The starting design is a 64-residue helical minibinder that sits against helices of the flagellar protein FliJ from Ruegeria.

Target: MRFTGLADLKRLSDAAFQKEQQTLRPYIEAEAEILQKLSRLDAQLQQTRQNSGQADGYQVTGTDVLWRGWEEATRRKLNTDLARVRAQKLTKMQALRKAFGRKQALGQLLEEQQKARRDMLMKKRSRQ

Starting design: MDERTIRGLANFFKSIKSIGNEDSAEFARDKLKDRSESYKRLALEAAKRAGFDDVVRVLEELLA

Predicted starting complex, target first:
């Protein structure tokens, strides 16, 4: 049995779209993880500032300087990683948009083809 | 004083461990290598309490 070219193209476009979704997913997950780490860092910085105002021994021992240096280095690393992941995600999102557009266009064409075939069959029945 | 310092450092190490920065050991080496032996020993105890094995290893090397 021969398959119609349009139905085969539609199936391929569905598979391509699903593959692009799967390709994008790790970047979405990586972005979320980095944002969560940044959120935790912000919360801990706020707590450290509150403790610094109350903990003179903390400042005297140099722990606040160590914490500030660590926080600055860690934030810089996380922001660099976030920018990299977002650039990769943007590229994958563009590929996904293209795959979705092809999928939708082929779906519409296939629907039009099926409607035309159904209408032709209805005309044949009504003549008899 | 020393216990207050250890608790402050332990909270610090616990916090940065939970963030999961891969550069933790290198940062610790850079910032602690020139600190006094007594400060490094306080930091070692704090890192042990926080369970921050990478920093524990660095401090043990610096104190060797």
């Amino acid at each position: 049995m021969r398959f119609t070219g349009l139905a085969d193209l539609k199936r391929l476009s569905d598979a391509a779209f699903q593959k692009e979704q799967q390709t994008l997913r790790p970047y979405i997950e990586a972005e979320a993880e980095i944002l969560q780490k940044l959120s935790r860092l912000d919360a801990q910085l706020q707590q450290t500032r509150q403790n610094s105002g109350q903990a003179d021994g903390y400042q005297v021992t140099g722990t606040d300087v160590l914490w500030r240096g660590w926080e600055e280095a860690t934030r810089r690393k996380l922001n660099t990683d976030l920018a990299r992941v977002r650039a990769q995600k943007l590229t994958k999102m563009q590929a996904l948009r293209k795959a979705f557009g092809r999928k939708q266009a082929l779906g519409q064409l296939l629907e039009e083809q099926q409607k035309a075939r159904r209408d032709m069959l209805m005309k044949k029945r009504s003549r008899q | 004083m020393d216990e207050r310092t250890i608790r402050g450092l332990a909270n610090f190490f616990k916090s940065i461990k939970s963030i999961g920065n891969e550069d933790s050991a290198e940062f610790a080496r850079d910032k602690l290598k020139d600190r006094s032996e007594s400060y490094k020993r306080l930091a070692l105890e704090a890192a042990k309490r926080a369970g921050f094995d990478d920093v524990v290893r660095v401090l043990e090397e610096l104190l060797a």

The binder's first helix supplies most of the interface. Its Phe12, Ser15 and Ile16 gather around the target's Trp67 and Trp70, while Ile19 reaches the target's Lys37 and Leu41. The second helix lies against the target's Leu66 and Trp70. All structures and changes in binding described here are computed, not measured. Each step is compared with the baseline, the best design so far.

Threonine in place of the binder's Asn21 makes no real difference to predicted binding. This loop asparagine hydrogen-bonds to the target's Thr74. The mutant cannot be placed reliably, so whether threonine keeps that bond is unknown.

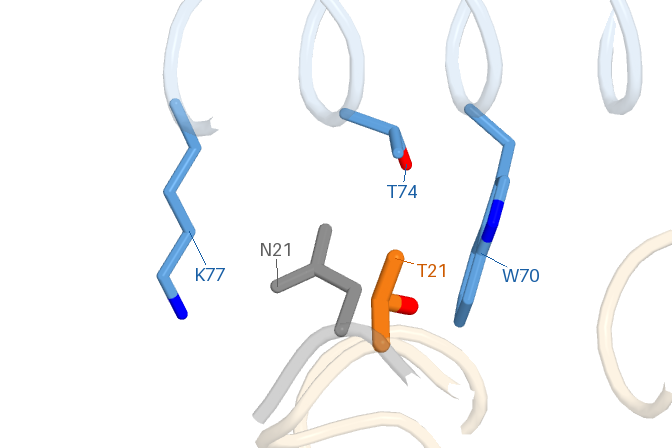
Threonine (orange) in place of Asn21 (gray), with the target's Trp70, Thr74 and Lys77 (blue). Only one of the repeated predictions is pictured each time, with dashes for its possible hydrogen bonds; the text counts only contacts that most of the models share.

As for alanine in place of Leu9, the binder is predicted to end up binding worse. The first-helix leucine rests on the target's Thr63. Alanine is probably too short to cover that spot, though its pose is uncertain.

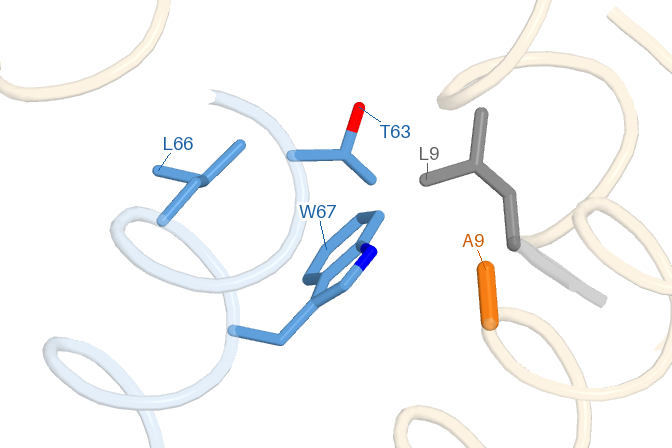
Alanine in place of Leu9, with the target's Thr63, Leu66 and Trp67.

Once alanine is in place of Ser18, expected affinity is about the same. This first-helix position hydrogen-bonds to the target's Arg40 through backbone, which survives the mutation. A new salt bridge from binder Glu22 to target Lys77 brings no evident benefit.

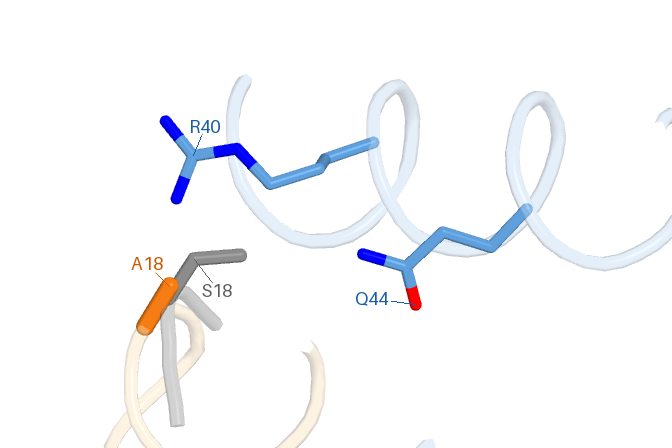
Alanine in place of Ser18, with the target's Arg40 and Gln44.

Aspartate in place of Asn21 leaves modelled binding much as it is. A negative charge replaces the neutral amide that bonds to the target's Thr74, but no dependable pose shows what it meets.

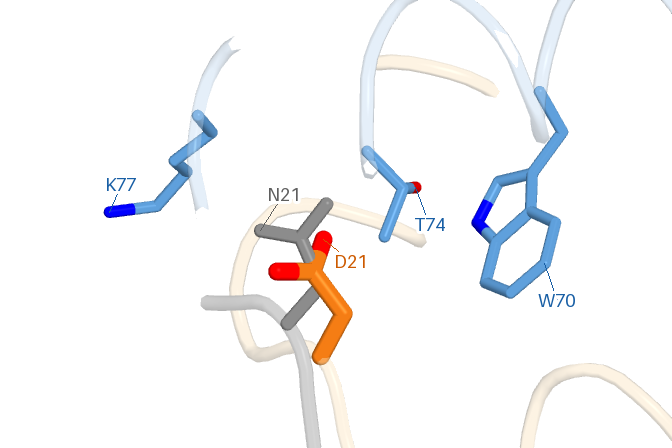
Aspartate in place of Asn21, with the target's Trp70, Thr74 and Lys77.

With serine in place of Lys31, the design is predicted to bind about as well as before. The second-helix lysine lies against the target's Leu66, which serine only grazes. New contacts may compensate: binder Phe12, Ile19 and Asp23 meet target Thr63, Gln44 and Lys77, respectively.

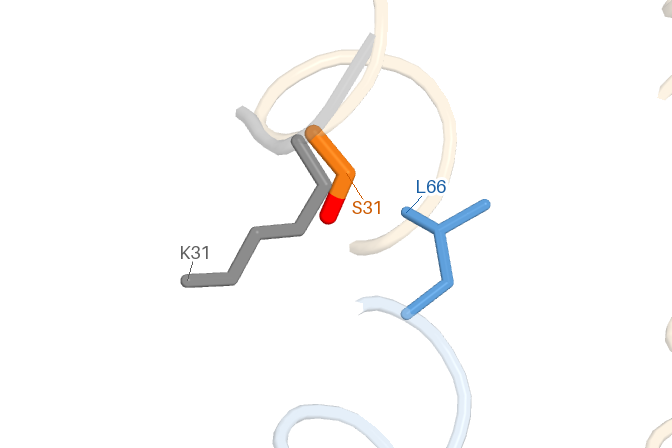
Serine in place of Lys31, with the target's Leu66.

Once alanine is in place of Met1, computed affinity is essentially unchanged. The terminal methionine has no lasting contact with the target, so there is presumably little to lose, although the mutant's placement is unsure.

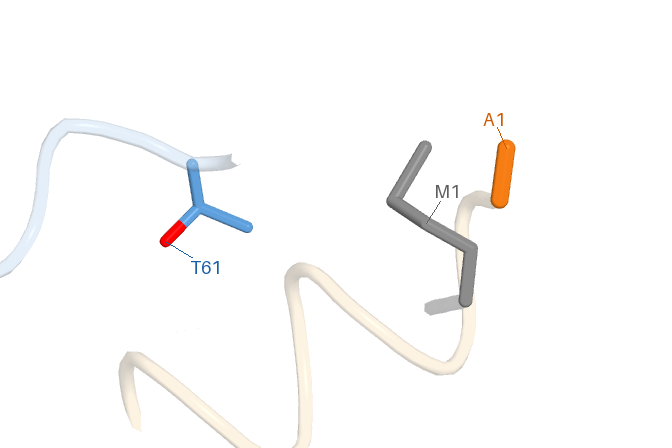
Alanine in place of Met1, with the target's Thr61.

Methionine in place of Ile19 has little effect on predicted binding. At the end of the first helix, isoleucine touches the target's Lys37 and Leu41, with a backbone hydrogen bond to Lys37. The more flexible methionine keeps Leu41 but trades Lys37 for Gln44. Binder Ser15 loses that glutamine while binder Asp23 gains target Lys77, so the exchanges may cancel.

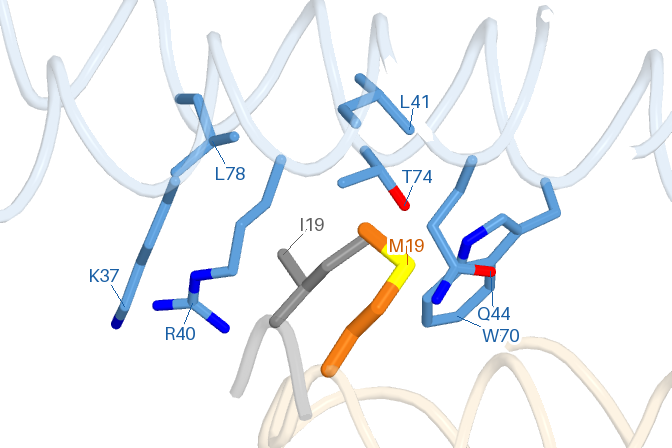
Methionine in place of Ile19, with the target's Lys37, Arg40, Leu41 and Gln44.

As for leucine in place of Phe27, modelled binding ends up much the same. The ring, on the second helix, covers the target's Leu66, Gly69 and Trp70. Without a trustworthy pose, this step cannot show that leucine does the same job.

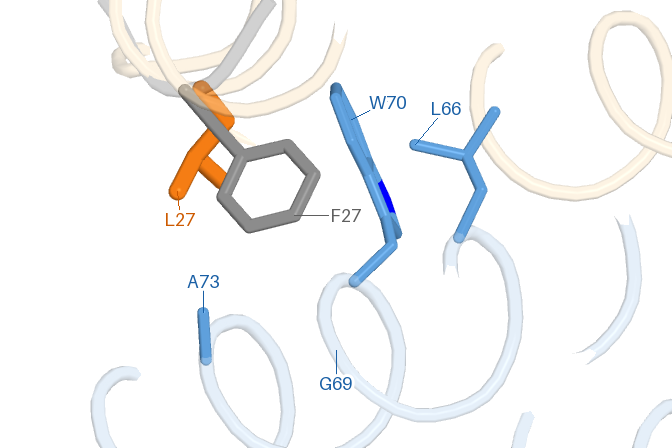
Leucine in place of Phe27, with the target's Leu66, Gly69, Trp70 and Ala73.

Once glutamate is in place of Arg4, expected affinity stays about level. Early in the first helix, arginine only brushes the target's Ala55, Asp56 and Gly57, and glutamate finds no consistent partner. The position seems too peripheral for charge reversal to matter.

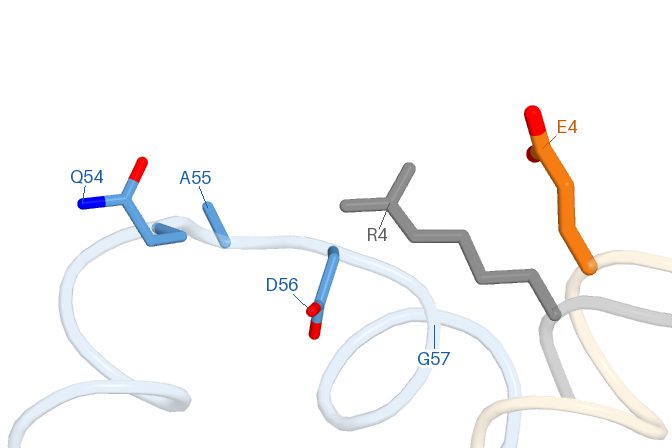
Glutamate in place of Arg4, with the target's Gln54, Ala55, Asp56 and Gly57.

Asparagine in place of Leu32 makes predicted binding worse. This second-helix leucine hardly reaches the target's Leu66, and the mutant's pose is uncertain, so contacts do not explain the loss. A polar side chain may disturb the binder's own packing.

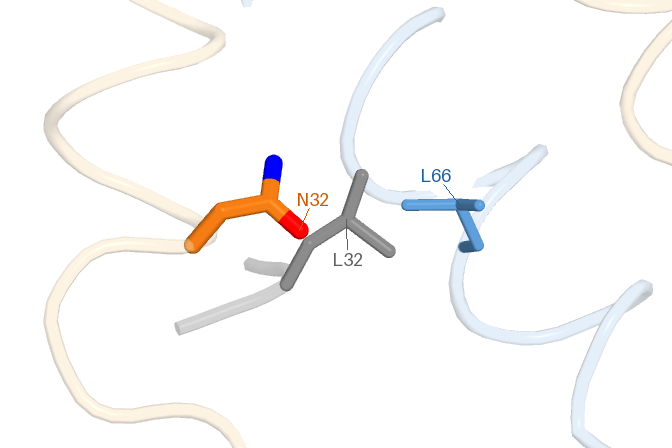
Asparagine in place of Leu32, with the target's Leu66.

With alanine in place of Ser15, the design is predicted to bind better and becomes the baseline. Alanine keeps serine's contacts with the target's Gln44 and Trp67 and adds Trp70. A helix-favoring methyl probably suits these rings better than a hydroxyl does. Binder Asn21 also leaves target Thr74 to hydrogen-bond with Lys37 and touch Leu78. Binder Ile19 gains target Arg40, while binder Phe27 and Lys31 ease off target Gly69 and Leu66, respectively.

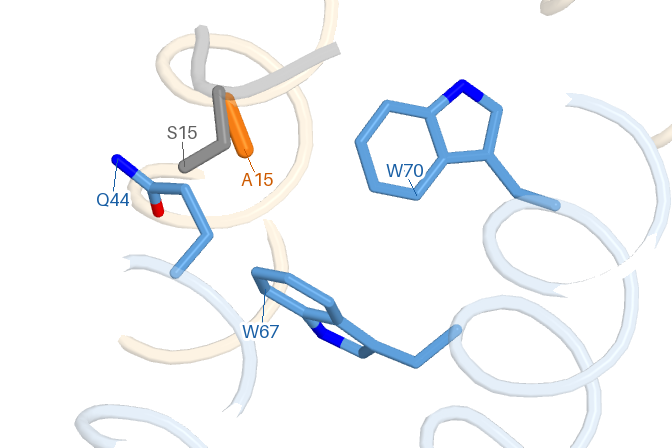
Alanine in place of Ser15, with the target's Gln44, Trp67 and Trp70.

Once leucine is in place of Phe12, computed affinity is higher, and the mutation is kept. Both side chains contact the target's Leu66, Trp67 and Trp70, so the smaller leucine may simply fit among them more easily. Binder Glu22 gains a hydrogen bond to target Trp70, while binder Tyr39 loses contact with target Thr61.

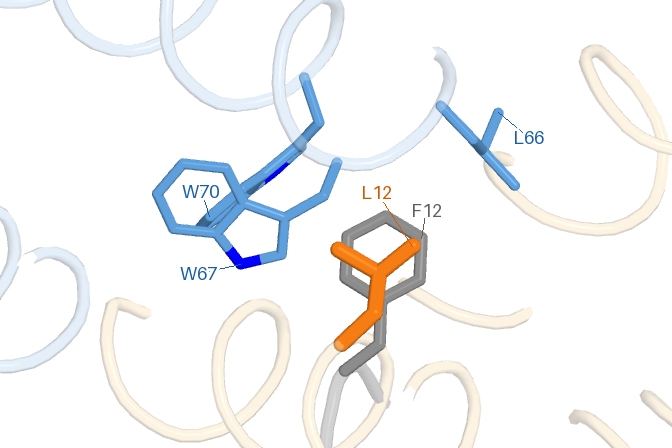
Leucine in place of Phe12, with the target's Leu66, Trp67 and Trp70.

Leucine in place of Ile16 makes modelled binding far worse. Either isomer touches the target's Trp70, but neighboring interactions disappear: binder Ile19's backbone hydrogen bond to target Arg40, binder Asn21's contact with target Leu78, and binder Glu22's bond to Trp70. Moving the side-chain branch may unseat the end of the helix and the following loop.

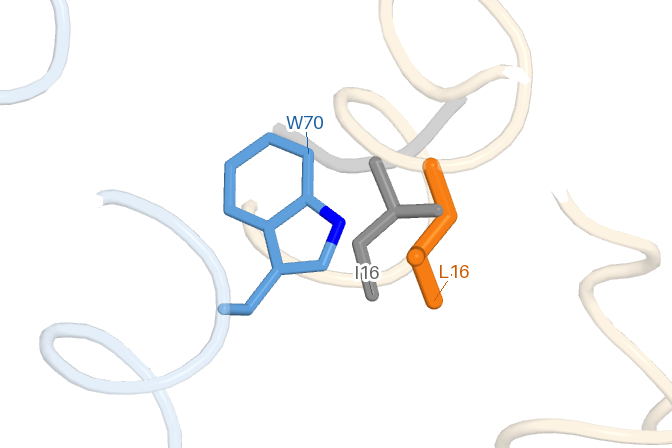
Leucine in place of Ile16, with the target's Trp70.

As for valine in place of Lys31, the binder is expected to end up binding worse. Lysine touches the target's Leu66 in this baseline, and so does valine, so the contacts offer no explanation. Since serine is tolerated in an earlier step, valine's branching next to the helical backbone is a likelier cause than the lost charge.

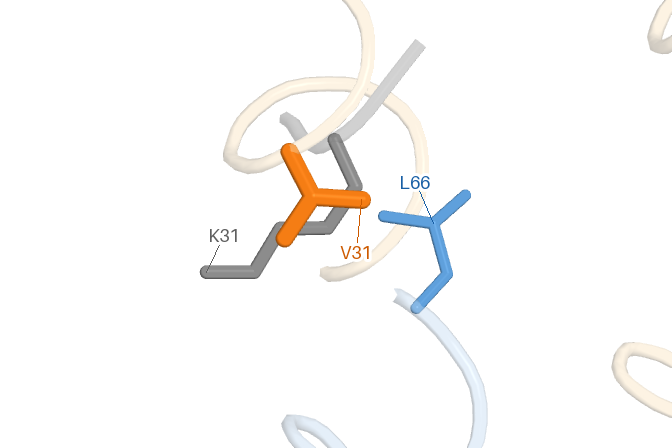
Valine in place of Lys31, with the target's Leu66.

Once phenylalanine is in place of Ile19, predicted affinity is lower. The ring retains the target's Arg40, Leu41 and Trp70 and adds Lys37, but the backbone hydrogen bond to Arg40 goes. Binder Asn21 and Glu22 also lose target Leu78 and Trp70, respectively, suggesting that the extra bulk displaces the loop.

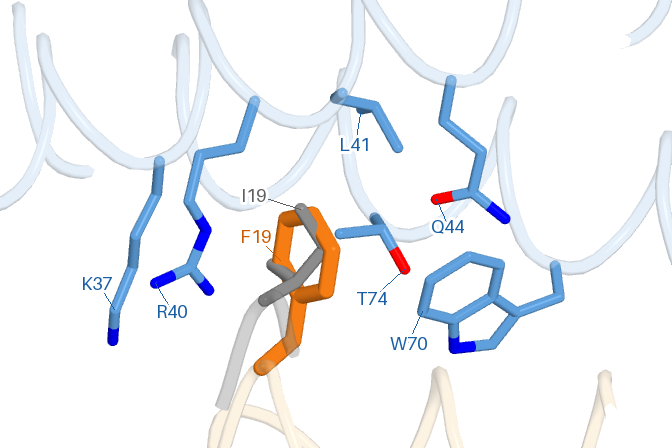
Phenylalanine in place of Ile19, with the target's Lys37, Arg40, Leu41 and Trp70.

Leucine in place of Phe27, made on the current baseline, leaves computed binding far worse. Leucine keeps the target's Trp70 but exchanges Leu66 for Ala73, and the binder shifts. Its Leu12 loses Leu66 and Trp70, and its Ala15 loses Trp70. New contacts from binder Ile16, Asn21 and Lys31 to target Trp67, Thr74 and Gly69, respectively, do not compensate. The same mutation is about neutral in the starting design, so the ring may matter more once positions 12 and 15 have changed.

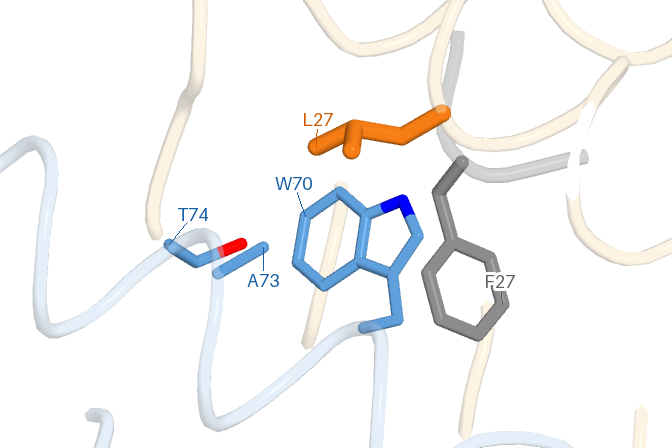
Leucine in place of Phe27, with the old binder laid onto the new pose beside the target's Trp70, Ala73 and Thr74.

With valine in place of Ile19, the binder is predicted to bind better, and the mutation joins the baseline. Valine preserves the contacts with the target's Arg40, Leu41 and Trp70, keeps the backbone hydrogen bond to Arg40, and adds Lys37. Binder Ser18 gains a hydrogen bond to target Gln44. Given that methionine is neutral and phenylalanine worse, a compact side chain may let this end of the helix settle closer.

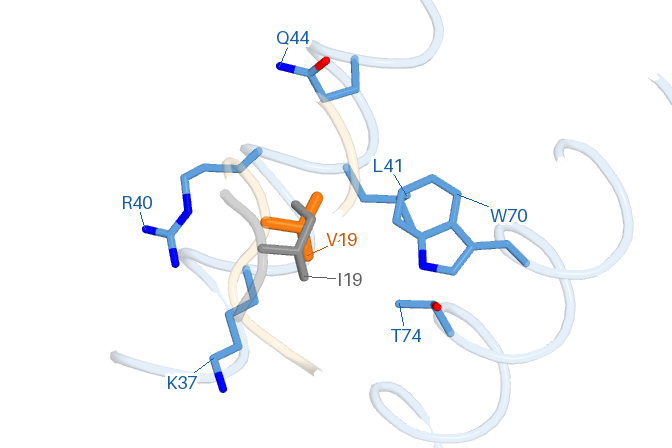
Valine in place of Ile19, with the target's Lys37, Arg40, Leu41 and Trp70.

The best design overall carries leucine in place of Phe12, alanine in place of Ser15 and valine in place of Ile19. It is predicted to bind far better than the starting design, and its interface is modelled with confidence.

Final design: MDERTIRGLANLFKAIKSVGNEDSAEFARDKLKDRSESYKRLALEAAKRAGFDDVVRVLEELLA

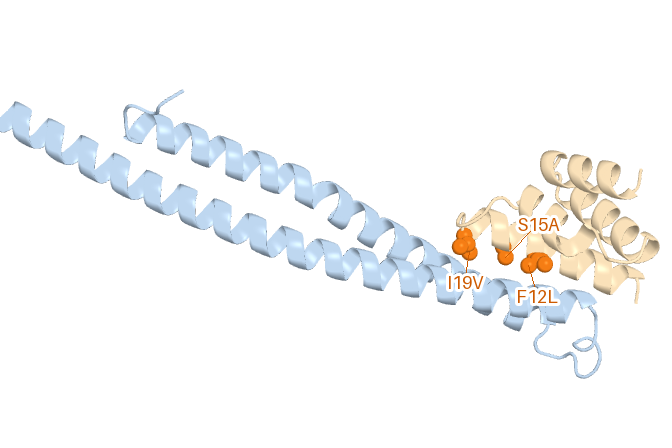
The final complex, with the target pale blue, the binder pale orange, and its Leu12, Ala15 and Val19 as orange spheres.

Against this target, the predictions favor a compact nonpolar face on the binder's first helix, centered on the target's Trp70. That means leucine at 12 against target Leu66 and both tryptophans, alanine at 15 against target Gln44 and Trp70, isoleucine at 16 against Trp70, and valine at 19 among target Lys37, Arg40, Leu41 and Trp70. They also favor keeping binder Leu9 on target Thr63, the ring of binder Phe27 on Trp70, and binder Leu32. Around this core, the binder's Ser18, Asn21, Glu22 and Tyr39 hydrogen-bond to the target's Gln44, Lys37, Trp70 and Thr63, respectively, though no step shows these bonds to be essential. Binder positions 1 and 4 tolerate the mutations tried. The predictions disfavor alanine at 9, leucine at 16, a bulky ring at 19, valine at 31, asparagine at 32 and, with Leu12 and Ala15 present, leucine at 27.